Engineer: The target is aminodeoxychorismate lyase from Clostridiales bacterium GWB2_37_7, possibly just one domain of it.

Target sequence: MTLDQVVILASIIEREAKWDKDRKTISAVFHNRLKKNMKLESCATVQYLLKDQKPDLTYEDLKVDSPYNTYMYAGLPIGPISSPGAKSIEAALYPDDVDYLFFFVSKDGSHIFSRTYEEHLNAQNKLK

Starting nanobody, numbered sequentially: EVQLQASGGGLVQAGGSLRLSCAASGSTISSYAMAWYRQSPGKERELVAKSYYEEINYADSVKGRFTISNDAAKNTVDLQMNSLKPEDTAVYYCNADGIVSPGRGVGSENVWGQGTQVTVSS

This is the structural model for those sequences.
């Protein structure tokens, strides 16, 4: 990864993570998706485009046509979406060595990770 | 919003084959978990096959006989049904599930197409 790519990825991690303990694992999810040519599908990249923070994005919000929108285009967004801190830069450089592809936010703001879509769906259903 | 149109149903003799196709419009299917379900009279709708990128899952009753495939360029998801049995007779529905984002919760966009009838005669 180039320096610019590290900063861009770190800017996404900065907006996705609430807790330091999750940063390297969130980074692993994004690294794994990049390796598999999967879209990153980060809500934070859409929030950046909307100018106003929304607690819940609509499906129309996810379809905004922009090189920042990781639901529309594979790979990293065209530029950073925040000013990343040192811990997010470290996580972008040194992700956890795991094969997770999914996460969602639990009630306490921490992330729950999964390897497959079925695991992801099952984990979400258990927390209903 | 995504809209789905299923086609390819019909009448076929046992042992025969059919290919169902689900055409999506209004959005690309690459961000969705795409699935085929079926419903026989008097029974609950059941999952037949589900696809998300390289992850594919089949109901046990159809493994080895049915194949789900995505075509992102055509924006379609197909179900190739071989070695059909009378028990496969049902209305088949295409489904797009929008809860595939790593950062989104359950209950995202969940869209159903109109059904297509498959009838397998003995």
């Amino acid at each position: 990864m180039t320096l610019d790519q590290v900063v861009i990825l770190a800017s996404i991690i900065e907006r996705e993570a609430k807790w330091d303990k999750d940063r390297k694992t969130i980074s692993a999810v994004f690294h794994n998706r990049l390796k598999k040519n999967m879209k990153l599908e980060s809500c934070a990249t859409v929030q950046y485009l909307l100018k106003d923070q929304k607690p819940d994005l609509t499906y129309e919000d996810l379809k905004v046509d922009s090189p920042y929108n990781t639901y529309m285009y594979a790979g990293l967004p065209i530029g950073p979406i925040s000013s990343p801190g040192a811990k997010s830069i470290e996580a972008a450089l040194y992700p956890d060595d795991v094969d997770y592809l999914f996460f969602f936010v639990s009630k306490d703001g921490s992330h729950i990770f999964s390897r497959t879509y079925e695991e992801h769906l099952n984990a979400q259903n258990k927390l209903k | 919003e995504v809209q789905l149109q299923a086609s390819g149903g019909g009448l076929v003799q046992a042992g025969g084959s059919l290919r169902l196709s689900c055409a999506a419009s209004g959005s690309t299917i690459s961000s969705y978990a795409m699935a085929w379900y079926r419903q026989s009279p008097g029974k609950e709708r059941e999952l037949v096959a589900k696809s998300y990128y390289e992850e594919i899952n089949y109901a046990d009753s159809v493994k080895g006989r049915f194949t789900i495939s995505n075509d992102a360029a055509k924006n379609t998801v197909d179900l190739q049904m071989n070695s059909l049995k009378p028990e496969d007779t049902a209305v088949y529905y295409c489904n797009a599930d929008g809860i595939v984002s790593p950062g989104r919760g359950v209950g995202s966009e969940n869209v159903w197409g109109q059904g297509t009838q498959v009838t397998v005669s003995s």

Where is the site?

Analyst: Binder CDR1 meets target K39 and Y71, CDR2 covers target M38, E41 and Y117, and CDR3 reaches target R33, Y59 and F103. All structures and outcomes here are model predictions, so experiments might show different effects on binding.

Engineer: What does Y32H+A33D+R104Y do?

Analyst: It ranks far worse than the start, with no reliable pose. Binder A33 originally rests against target Y117, where a charge may be unwelcome, but the edits can't be separated.

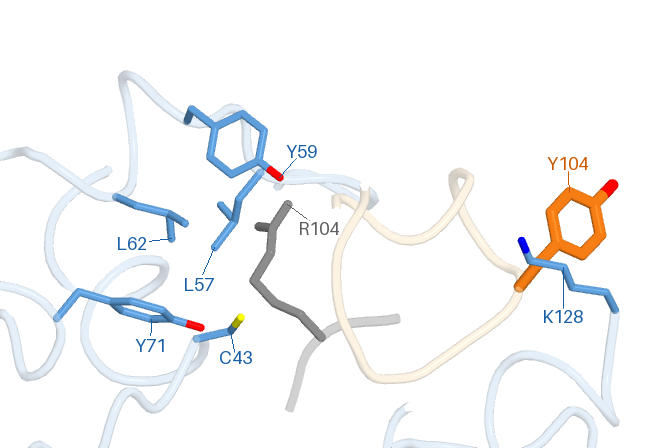
R104Y, laid onto the earlier pose near target C43, L57 and Y59, with the old side chain gray, the new one orange and target residues blue. Throughout, dashed lines are the polar contacts of just the one model drawn; the text goes by what most predictions agree on, which may be fewer bonds.

Engineer: And Y52I+P102D+V106K?

Analyst: A predicted loss, again without a convincing pose. Binder Y52 had lain against target M38, F102 and Y117, and binder P102 against target R33 and F103. Losing the aromatic ring or adding charge could each disturb that packing.

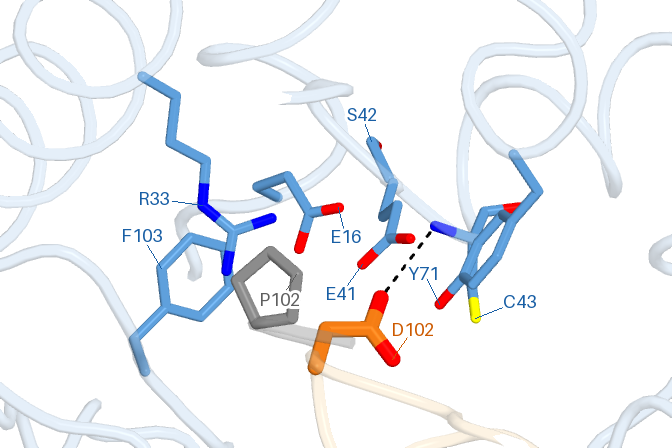
P102D beside target R33, E41 and F103.

Engineer: What about T28I+G98L+G105V?

Analyst: This mutant ranks better and becomes the best design so far. Replacing CDR3 glycines puts L98 against target Y59, and V105 against target L57, T58, Y59 and L62. That nonpolar coverage plausibly outweighs lost hydrogen bonds to target Y117 and Y71. Binder I28 finds no stable partner in this pose.

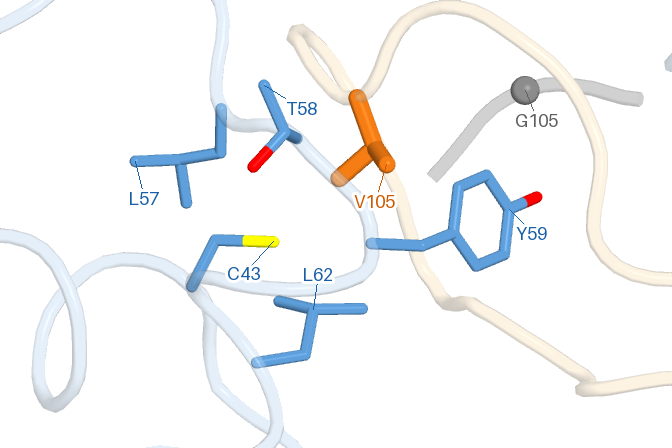
G105V near target L57, Y59 and L62, with the old binder laid onto the new pose.

Engineer: Y52M on top of that?

Analyst: A large predicted loss, and the pose becomes uncertain. The CDR2 tyrosine hydrogen-bonds to target E41 and sits against target F102 and Y117. Methionine has neither hydroxyl nor ring, suggesting that hydrophobicity alone isn't enough.

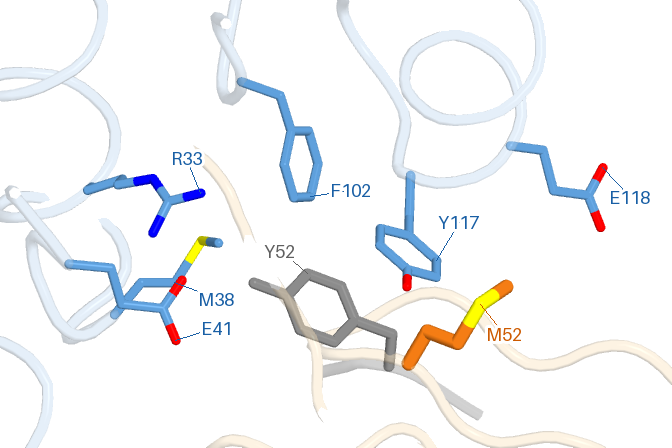
Y52M among target E41, F102 and Y117.

Engineer: N57F+L98I+I99Q?

Analyst: It ranks worse. Binder F57 leans on target E118 and binder I98 still meets target Y59, but glutamine at binder 99 gives up isoleucine's packing on target Y117. That may be the cost.

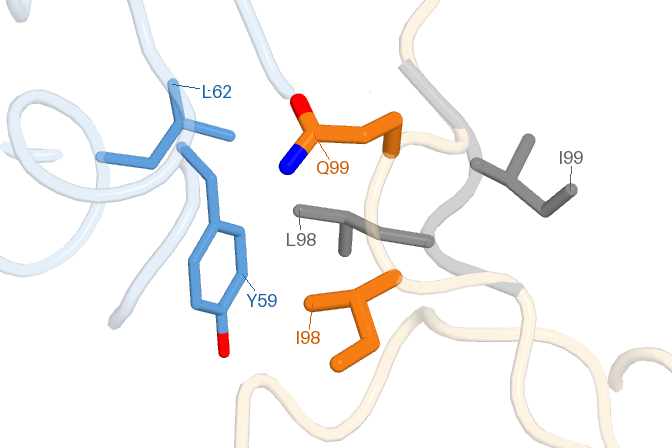
I99Q and L98I near target Y59 and L62, with the old binder laid onto the new pose.

Engineer: How does I99T+V105Y fare?

Analyst: It brings a predicted gain, and both edits carry forward. Small, polar T99 in CDR3 keeps the packing on target Y117, adds a hydrogen bond to it and reaches target L121. Binder Y105 only grazes target L57, while binder I28 settles onto target L62 and Y71. Neither edit can take sole credit.

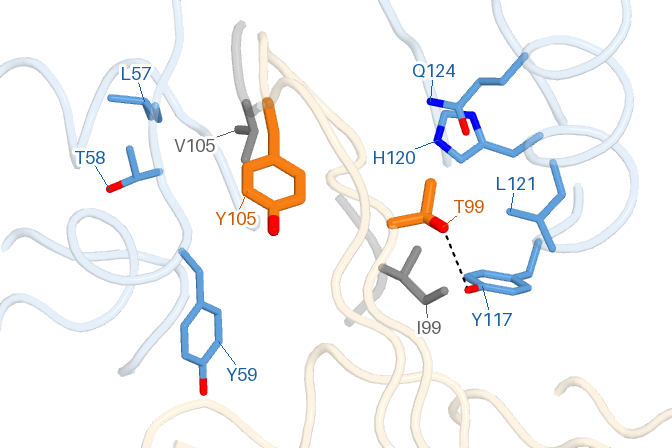
V105Y and I99T with target L57, Y117 and L121.

Engineer: I28N+S101R?

Analyst: This ranks worse than the best design so far. Asparagine in CDR1 leaves the largely nonpolar patch around target L62, Y71 and M72. Arginine in CDR3 loses serine's hydrogen bond to target R33 and packing on target F102, perhaps through bulk or repulsion.

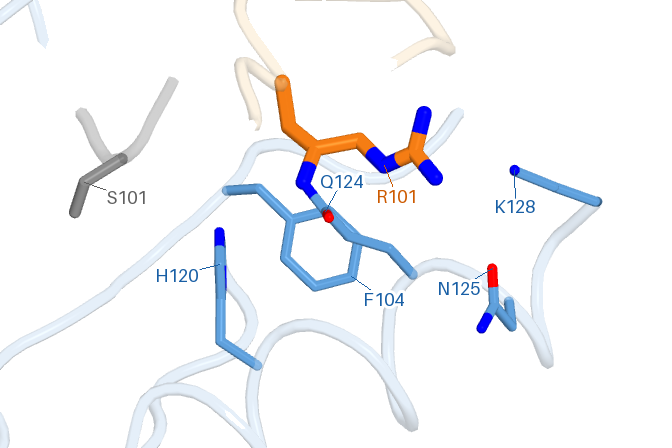
S101R near target F104, H120 and Q124, with the old binder laid onto the new pose.

Engineer: What happens with N57K+L98P+Y105A?

Analyst: The predicted loss is large. Binder K57 forms a salt bridge with target E118, but binder K50 loses its own. Binder P98 still meets target Y59, though proline may distort the loop, and binder I28 slips off target L62 and Y71.

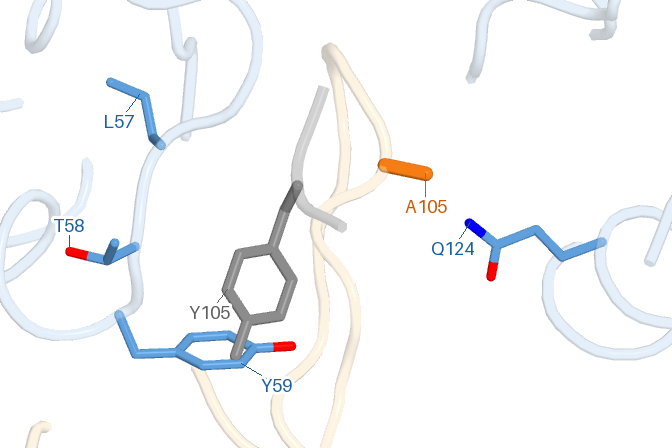
Y105A near target L57, Y59 and Q124.

Engineer: N57F+S101G+R104L?

Analyst: It ranks far worse. Neither F57 nor L104 gives the binder a firm new contact. Glycine at binder 101 swaps serine's contacts for a backbone hydrogen bond to target Y71 and may loosen CDR3. Binder I28 again leaves target L62 and Y71.

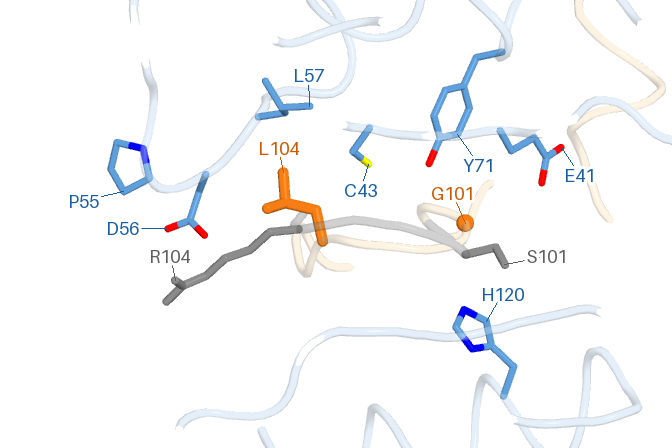
S101G and R104L near target E41, C43 and Y71.

Engineer: And E54S+S101G+E109W?

Analyst: A predicted loss. Binder S54 has no lasting contact, and binder W109 meets target Y59 as glutamate already did. The glycine now bonds to target H120 but again lacks serine's links to target R33 and F102, which may matter.

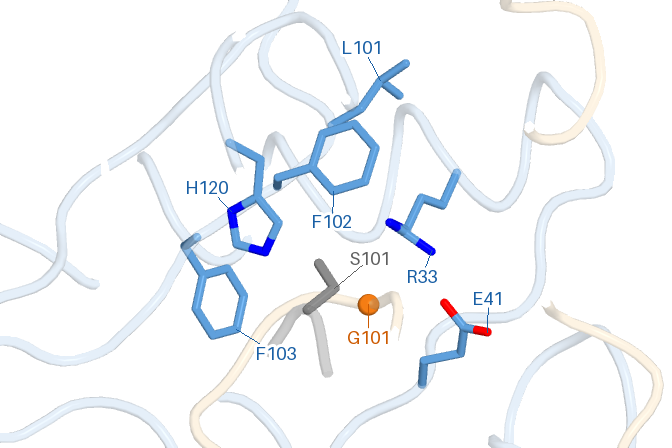
S101G near target R33, F102 and H120.

Engineer: S30K+A33M?

Analyst: This mutant ranks far worse. In CDR1, lysine loses serine's hydrogen bond to target K39 and brings a like charge near it. Methionine still touches target Y117, but its bulk may shift the binder, whose Y52 loses a hydrogen bond to target R33.

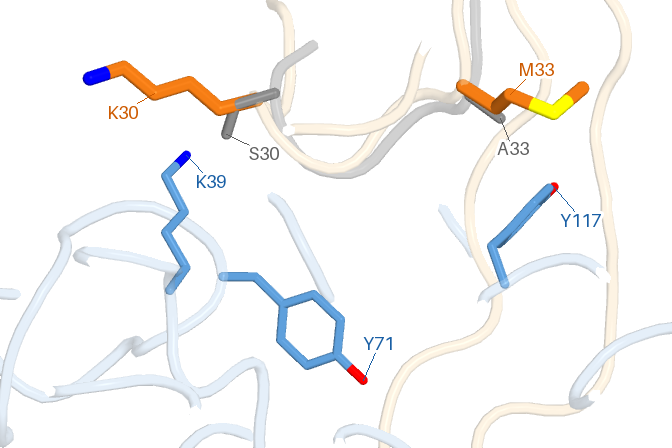
S30K and A33M with target K39 and Y117.

Engineer: What about P102A alone?

Analyst: A large predicted gain makes it the best design so far. Alanine keeps this CDR3 position against target F30 and F103 and adds a backbone hydrogen bond with target C43. Unlike proline, it has an amide hydrogen to donate, which may explain the gain. Binder T99 trades its hydrogen bond to target Y117 for one to Q124, and binder S101 bonds to target E41.

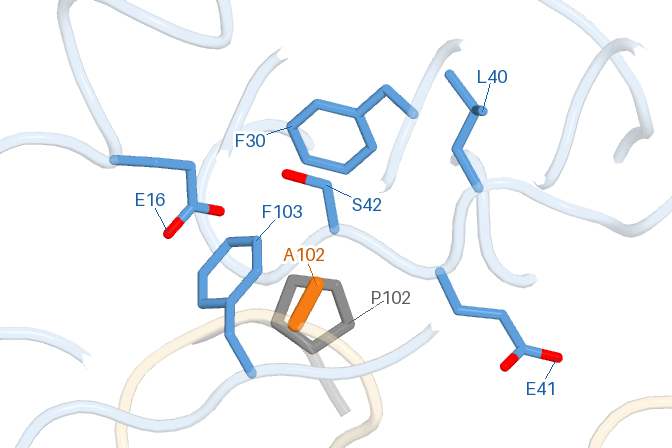
P102A among target F30, E41 and F103.

Engineer: Y32D, from there?

Analyst: It ranks far worse. This CDR1 position exchanges a hydrogen bond to target K63 for one to target Y59, and binder I28 loses target L62 and K63. The shorter, charged side chain seems to rearrange the loop.

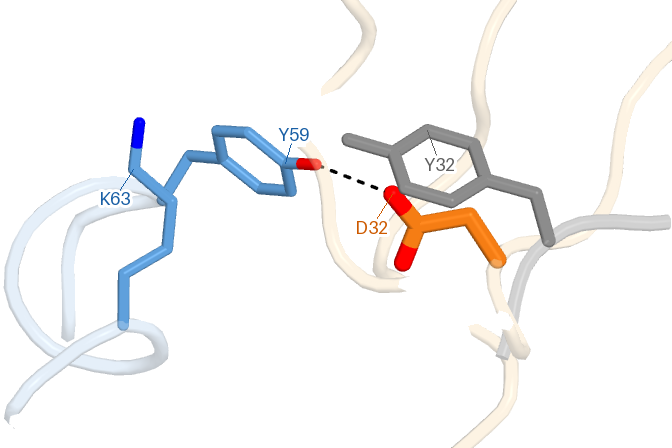
Y32D with target Y59 and K63.

Engineer: S27E+G103I?

Analyst: The model predicts a large loss. Binder E27 only brushes the target. Isoleucine in CDR3 contacts target E16, C43 and V105, but glycine's backbone hydrogen bonds with target F103 and V105 disappear. A branched side chain probably obstructs that close pairing.

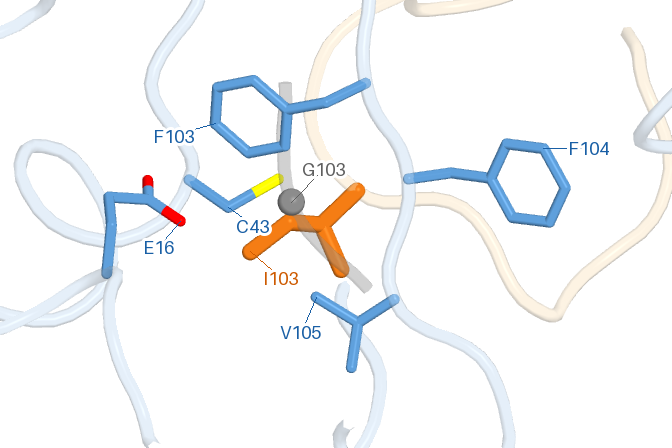
G103I beside target C43, F103 and V105.

Engineer: How about L98Y?

Analyst: It ranks far worse. The side chain moves from target Y59 to Y71, and binder I28 loses target L62 and K63. The larger ring may crowd CDR1 out of place.

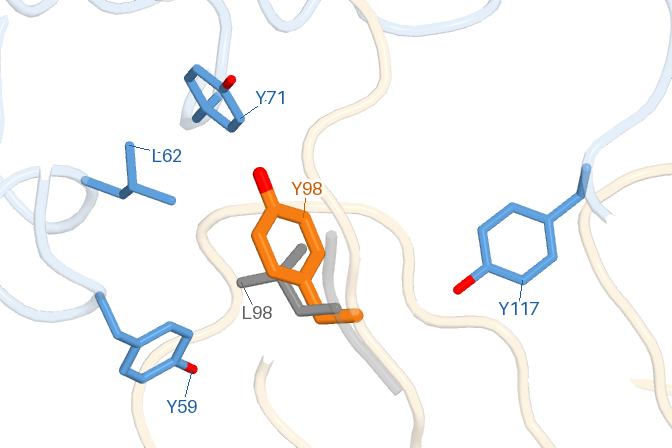
L98Y near target Y59, L62 and Y71.

Engineer: A33L+N57R+L98E?

Analyst: A large predicted loss. Binder L33 keeps target Y117, binder R57 forms a salt bridge with target E118, and binder E98 hydrogen-bonds to target Y59. Those contacts alone don't explain it, but binder I28 also leaves target L62, K63 and Y71.

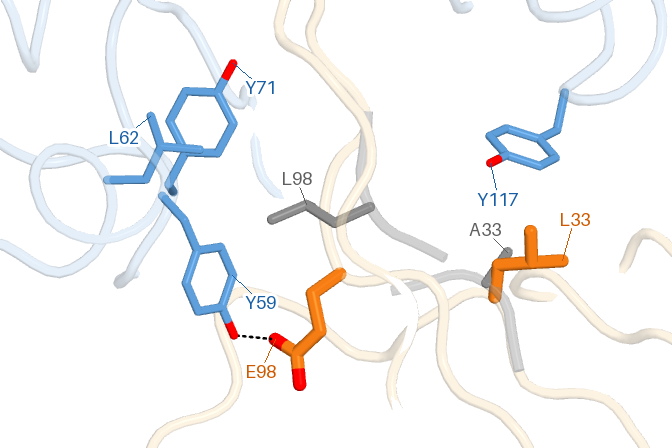
L98E and A33L near target Y59, Y71 and Y117.

Engineer: Which design is best overall?

Analyst: The one carrying T28I+G98L+I99T+P102A+G105Y, which ranks far better than the start and has a confidently predicted interface.

Its sequence: EVQLQASGGGLVQAGGSLRLSCAASGSIISSYAMAWYRQSPGKERELVAKSYYEEINYADSVKGRFTISNDAAKNTVDLQMNSLKPEDTAVYYCNADLTVSAGRYVGSENVWGQGTQVTVSS

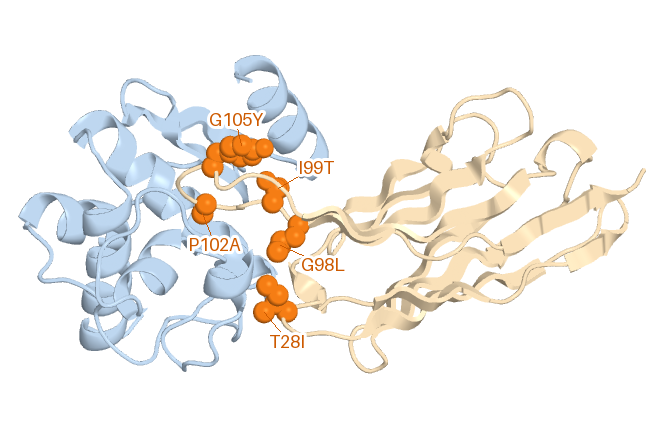
The final complex, with the target pale blue, the binder pale orange and side chains that differ from the start as orange spheres.

Engineer: So what does this target want from a binder?

Analyst: The predictions favor tyrosine at binder 52, with its ring on target F102 and Y117 and its hydroxyl toward E41. In CDR3 they favor leucine at 98 against target Y59, then small residues: T99 by target Y117, and S101, A102 and G103 making backbone hydrogen bonds with target F103, C43 and V105. In CDR1 they favor nonpolar I28 on target L62 and Y71, serine at 30 by target K39, and tyrosine at 32 by target K63.

The single edits argue against methionine at binder 52, aspartate at 32, tyrosine at 98 and proline at 102. Combined edits suggest, less firmly, avoiding bulk at binder 33 and 103, and not counting on a salt bridge from binder 57 to make up for disturbed packing.